# Reading mutations in a minibinder against a fungal TNFR-Cys domain protein

The target is a TNFR-Cys domain-containing protein from Agaricomycetidae.

Target sequence: MCYREVHCTKHSCGHETPQSERRVDCGSARCRYSEAHDSSCKTCPSSCKQWLRPPQMIATATSKTPCTHCRR

Starting minibinder: SEEDIMRELEEALEEARRSKRGVVRVVRAYIRWARRNPAVHPRDIRNLRRLLREIRRSSYGEAARVLRKYARRLSRPLATYIRDVADFLS

Predicted structure:
């Protein structure tokens, strides 16, 4: 399945906040969200996945301050 | 395992196309995923549990609206996924 890769900042409280994201293409012709999916497909939605997997969160930066939720 | 959660999520999404039981299964599986992810804030877990409670009390016809309501209360990556589910139902 296609998914979103989320690049996060890890805060001093241990929580992460999203900074940017990109879609990762699974390359499957059987996934509606993939560029490999045939736009002329006649068997959607029954033959094709119509959803994404949950986001993959990756810490790519750090911060010495707590996240906004912990500061509140 | 994470593989088990992904399999359940996929099966639940197929069921959600045609029944509220599937929508309940989707939200439950998503909470299982969220609880295993250290990047997910406890506040988001609480809001997902509230979402689950309201989905259980709502009709199938209301499910997309309830999902979009709670998406506004979630951190962006989680909100985006919940809106995608609501769009899938619409």
């Amino acid at each position: 399945m296609c998914y979103r890769e989320v690049h996060c900042t890890k805060h001093s409280c241990g929580h992460e906040t999203p900074q940017s994201e990109r879609r990762v293409d699974c390359g499957s012709a059987r996934c509606r969200y993939s560029e490999a999916h045939d736009s002329s497909c006649k068997t959607c939605p029954s033959s094709c996945k119509q959803w994404l997997r949950p986001p993959q969160m990756i810490a790519t930066a750090t911060s010495k301050t707590p996240c906004t939720h912990c500061r509140r | 395992s994470e593989e088990d959660i992904m399999r359940e999520l996929e099966e639940a999404l197929e069921e959600a196309r045609r029944s509220k039981r599937g929508v309940v299964r989707v939200v439950r599986a998503y909470i299982r995923w969220a609880r295993r992810n250290p990047a997910v804030h406890p506040r988001d877990i609480r809001n997902l549990r509230r979402l689950l409670r309201e989905i259980r009390r709502s009709s199938y016809g209301e499910a997309a609206r309830v999902l979009r309501k709670y998406a506004r209360r979630l951190s962006r990556p989680l909100a985006t996924y919940i809106r995608d589910v609501a769009d899938f139902l619409s």

All structures and binding effects here are computed rather than measured, and they may be mistaken.

## 1. Binder position 41

What does p.His41Tyr do in a binder loop? Predicted binding is essentially unchanged. Histidine touches the target's His15 and His69, while tyrosine keeps only His69, so the His15 contact seems dispensable. The starting design remains the current lead.

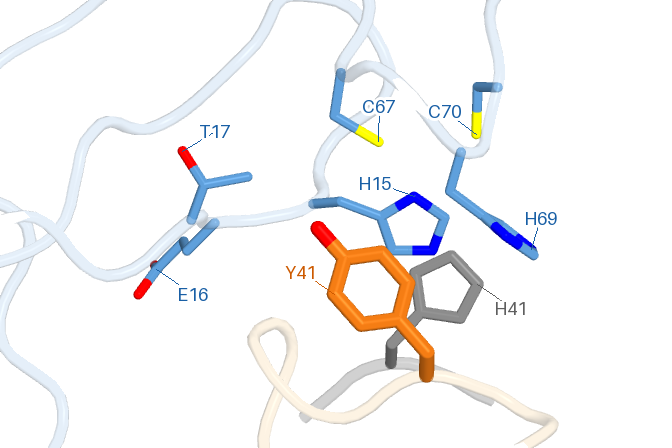
p.His41Tyr near target His15 and His69, with the old side chain gray, the new one orange and target residues blue. Dashes in these pictures mark polar contacts in a single prediction; some don't hold up in repeat predictions, and the text doesn't count them.

## 2. Binder position 6

Does p.Met6Leu matter in helix 1? Predicted binding stays about level. Both hydrophobic side chains rest against target Pro54, so leucine probably does the same job. The mutation is not kept.

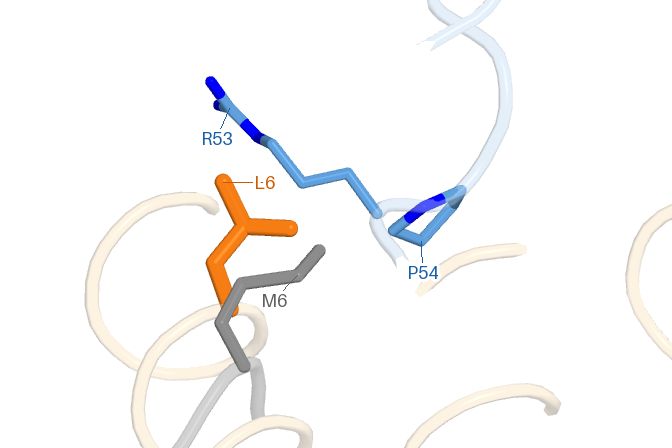
p.Met6Leu beside target Arg53 and Pro54.

## 3. Binder position 33

How does p.Trp33Val fare in helix 2? This candidate is a poorer predicted binder and is dropped. Tryptophan lies against target Pro54 and Pro55, whereas the valine variant cannot be placed reliably. Proline rings stack well on aromatic faces, which a small valine cannot offer.

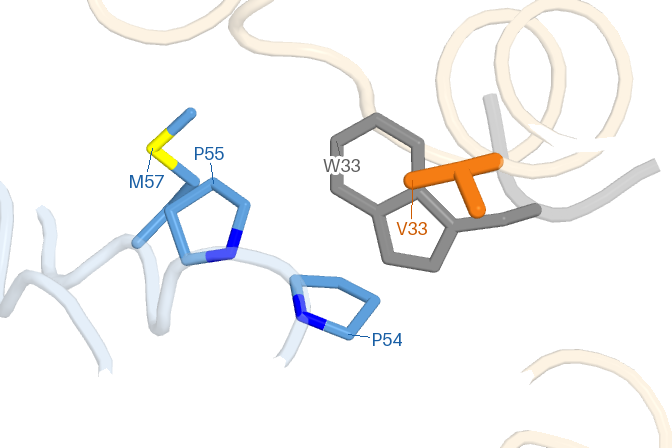
p.Trp33Val with target Pro54, Pro55 and Met57.

## 4. Binder positions 14 and 41

What follows from combining p.Glu14Trp and p.His41Gln? Predicted binding is reduced, and neither is kept. Glu14 in helix 1 touches target Trp51, and the loop's His41 meets target His15 and His69. With no dependable model of the new complex, the contacts cannot say which mutation is responsible.

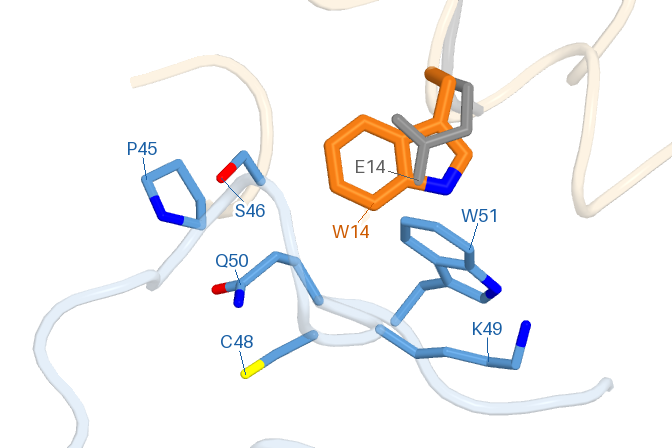
p.Glu14Trp laid onto the earlier design's pose, near target Lys49, Gln50 and Trp51.

## 5. Binder positions 9 and 39

And p.Leu9Asp together with p.Ala39Leu? The pair is predicted to impair binding and is discarded. Leu9 in helix 1 contacts target Pro54, and the loop's Ala39 touches target Glu16 and Met57. The variant's placement is uncertain. A charge beside proline could be costly, as could crowding in the loop.

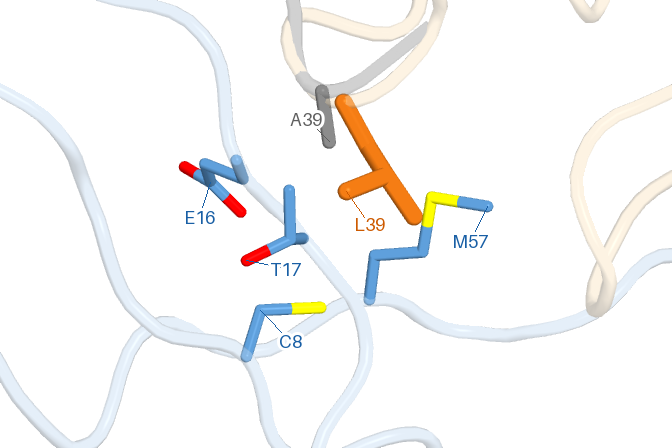
p.Ala39Leu laid onto the earlier design's pose, near target Cys8, Glu16 and Met57.

## 6. Binder position 6

What happens with the charged substitution p.Met6Glu? Predicted binding hardly moves. Glutamate trades methionine's contact with target Pro54 for a salt bridge to target Arg53. Meanwhile, binder Tyr30 leaves Pro54 and binder Tyr81 loses its hydrogen bond to the target's Leu52 backbone. Gains and losses may cancel, and Met6 stays.

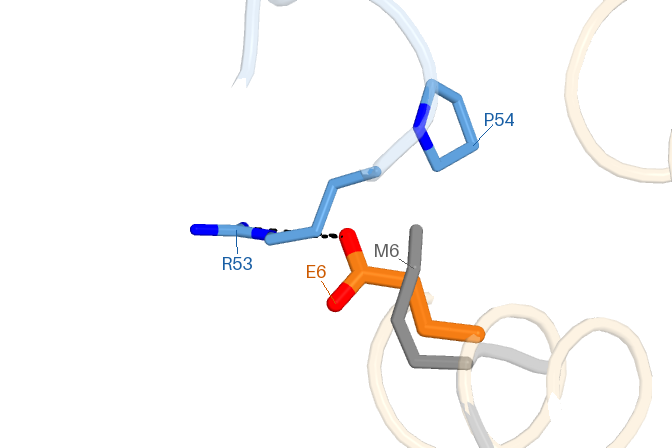
p.Met6Glu beside target Arg53 and Pro54.

## 7. Binder positions 9 and 13

What comes of putting p.Leu9Phe and p.Leu13Trp into helix 1? This candidate is expected to be a stronger binder and becomes the current lead. On the target, Phe9 keeps leucine's Pro54 contact and adds Trp51, while Trp13 keeps Trp51 and adds Leu52. The larger rings plausibly cover this hydrophobic stretch more fully, though the credit cannot be divided.

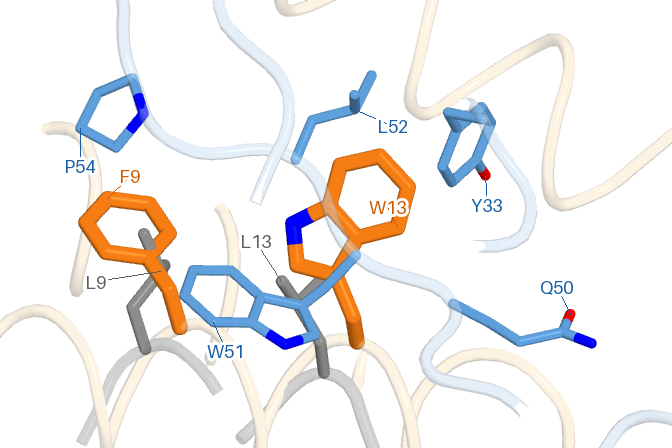
p.Leu9Phe and p.Leu13Trp with target Trp51, Leu52 and Pro54.

## 8. Binder positions 10 and 30

How about p.Glu10Tyr with p.Tyr30Asp? Predicted binding falls, so both are dropped. In helix 1, Tyr10 still touches target Trp51 and reaches target Met1, but forfeits glutamate's salt bridge to target Lys49. In helix 2, Asp30 only grazes target Pro54, where tyrosine covered Pro54 and Pro55. Either loss could account for the result.

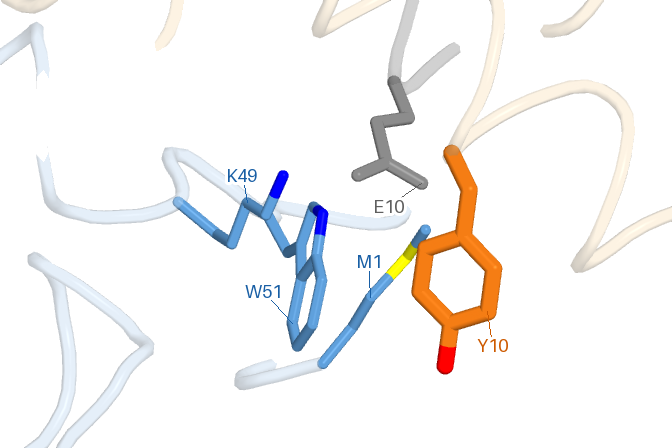
p.Glu10Tyr with target Met1, Lys49 and Trp51.

## 9. Binder position 6

What does p.Met6Asn bring? It makes a much poorer predicted binder and is rejected. In the current lead, Met6 touches target Trp51 and Pro54; with asparagine, no trustworthy arrangement emerges. Perhaps this short polar residue supplies neither leucine's hydrophobic surface nor glutamate's salt bridge, although those were tried in the starting design.

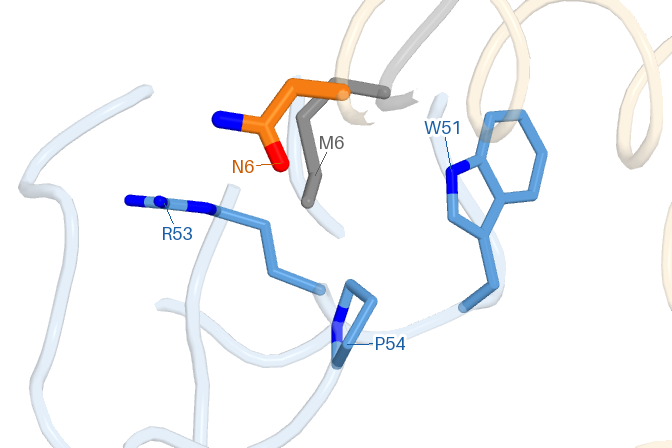
p.Met6Asn near target Trp51, Arg53 and Pro54.

## 10. Binder position 84

Does p.Asp84Gln make a difference in helix 5? Predicted binding is improved, and this candidate becomes the current lead. Asp84 formed a salt bridge with target Arg4 in the starting design, but by now simply rests against target Leu52, as glutamine does. The contacts leave the gain unexplained, though a longer, neutral side chain may suit leucine better.

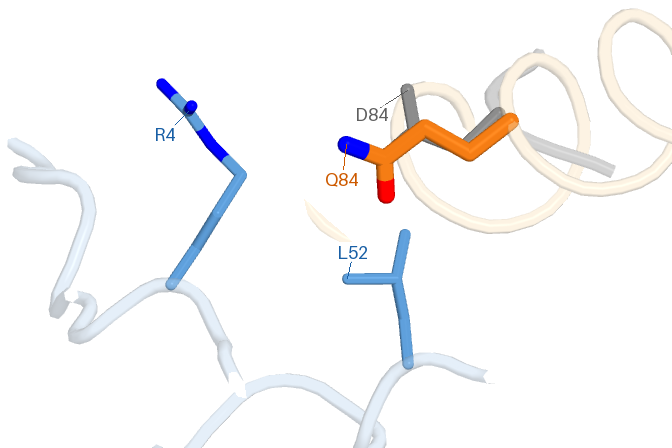
p.Asp84Gln with target Arg4 and Leu52.

## 11. Binder position 43

What is the effect of p.Arg43Lys in helix 3? Predicted binding is about the same, and Arg43 stays. Arginine lies against target His69 and hydrogen-bonds to it, while lysine scarcely reaches it. That bond may matter little, or binder His41 may compensate by moving onto His69.

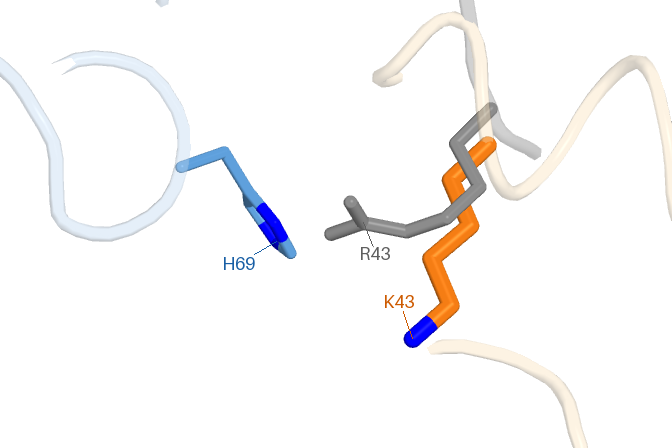
p.Arg43Lys beside target His69.

## 12. Binder position 84

Where does p.Gln84Thr lead? To a weaker predicted binder, so Gln84 is retained. Threonine keeps the target Leu52 contact and even adds target Tyr33, but binder Tyr81 loses target Pro55. Short, branched threonine may suit this helix less well than glutamine. An added contact is no guarantee of a gain.

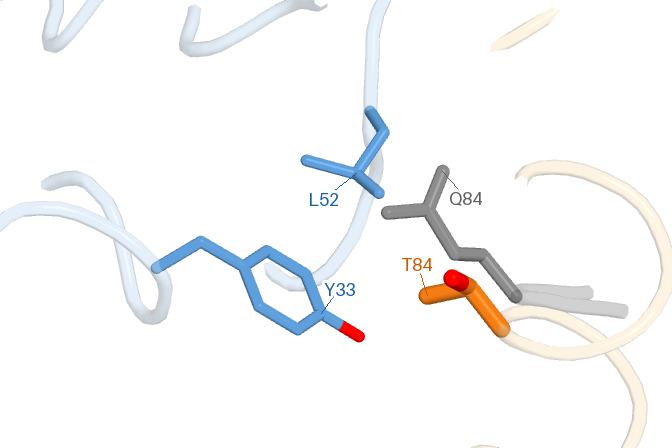
p.Gln84Thr with target Tyr33 and Leu52.

## 13. Binder position 30

What does removing a hydroxyl through p.Tyr30Phe do? It is predicted to improve binding, giving a new current lead. Phenylalanine keeps target Pro54 but gives up Pro55, while binder His41 gains target His69. The contacts offer no clear explanation, but a wholly nonpolar ring may be easier to bury against proline.

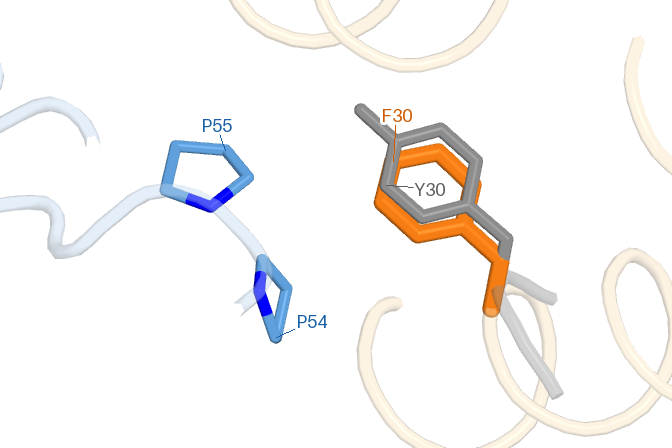
p.Tyr30Phe with target Pro54 and Pro55.

## 14. Binder positions 80 and 81

How does helix 5 respond to p.Thr80Lys and p.Tyr81Phe? This candidate is expected to be a far weaker binder and is discarded. Threonine rests against target Arg4; lysine forms a salt bridge with target Glu21 but brings its positive charge close to that arginine. Phe81 retains target Arg53 and Pro54, yet loses Leu52, Pro55 and tyrosine's hydrogen bond to the Leu52 backbone. Repulsion and the missing bond may both contribute.

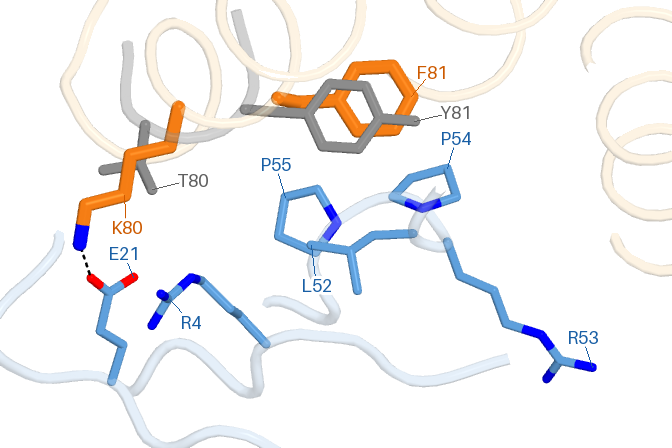
p.Thr80Lys and p.Tyr81Phe with target Arg4, Glu21 and Leu52 through Pro55.

## 15. Binder positions 13 and 37

What about p.Trp13Leu alongside p.Asn37Gln? Predicted binding is reduced, and the current lead stands. Trp13 spans target Tyr33, Gln50, Trp51 and Leu52, whereas leucine reaches only Trp51. In the loop, Gln37 touches target Met57 just as asparagine does. The lost aromatic coverage is the likelier cause, though it is not tested alone.

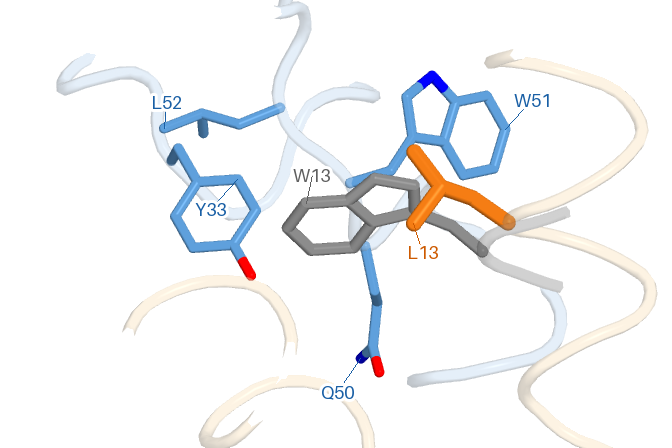
p.Trp13Leu with target Tyr33, Gln50, Trp51 and Leu52.

## 16. Binder positions 37 and 88

And if p.Asn37Gln is paired with p.Phe88Leu? The result is a better predicted binder, and both are kept. Gln37 again meets target Met57, and again binder Pro38 gains target Glu16 while binder Val40 gains Met57. In helix 5, Phe88 contacts target Gln50, but leucine only brushes Gln50 and Tyr33. The loop's new contacts may help, although neither mutation is isolated.

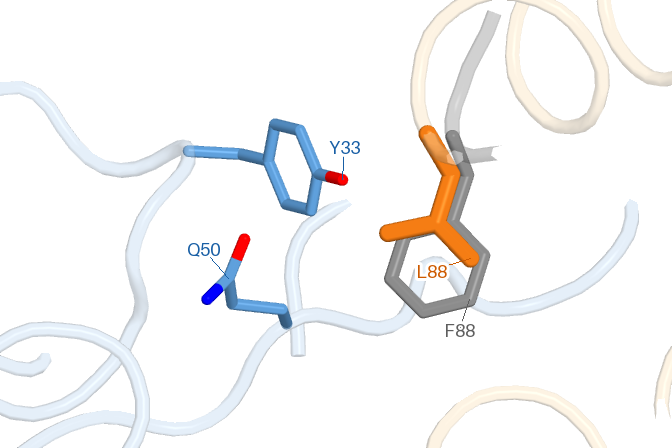
p.Phe88Leu near target Tyr33 and Gln50.

## What does this target want from a binder?

Candidate 16 is the best design overall, and is expected to be a far stronger binder than the start. It carries p.Leu9Phe, p.Leu13Trp, p.Tyr30Phe, p.Asn37Gln, p.Asp84Gln and p.Phe88Leu.

Final sequence: SEEDIMREFEEAWEEARRSKRGVVRVVRAFIRWARRQPAVHPRDIRNLRRLLREIRRSSYGEAARVLRKYARRLSRPLATYIRQVADLLS

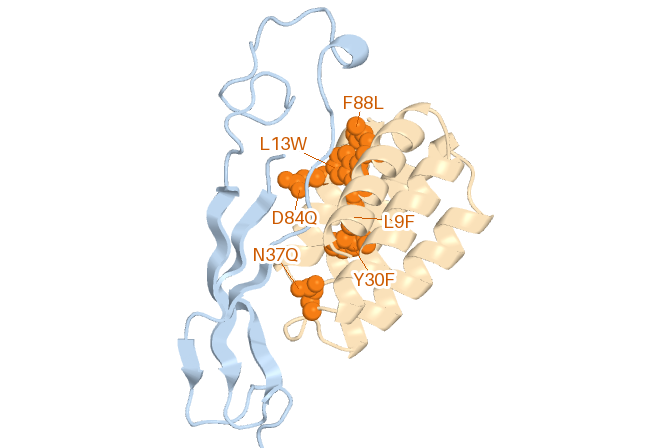
The final complex, with the target pale blue, the binder pale orange and side chains that differ from the start as orange spheres.

The predictions favor aromatic cover over the target's stretch from Trp51 to Pro55, supplied by binder Phe9, Trp13, Phe30 and Trp33, with Met6 alongside. They also favor Gln84 against target Leu52. The best design preserves binder Tyr81's hydrogen bond to the Leu52 backbone, Glu10's salt bridge to target Lys49 and an uncharged Thr80 beside target Arg4. Its loop, from Gln37 to Val40, meets target Glu16 and Met57, while the contacts of binder positions 41 and 43 look less important.

The predictions argue against valine at binder position 33, asparagine at 6 and threonine at 84. On the less certain evidence of paired mutations, they also discourage shrinking Trp13, placing aspartate at 9 or 30, removing Tyr81's hydroxyl, and bringing a positive charge near target Arg4.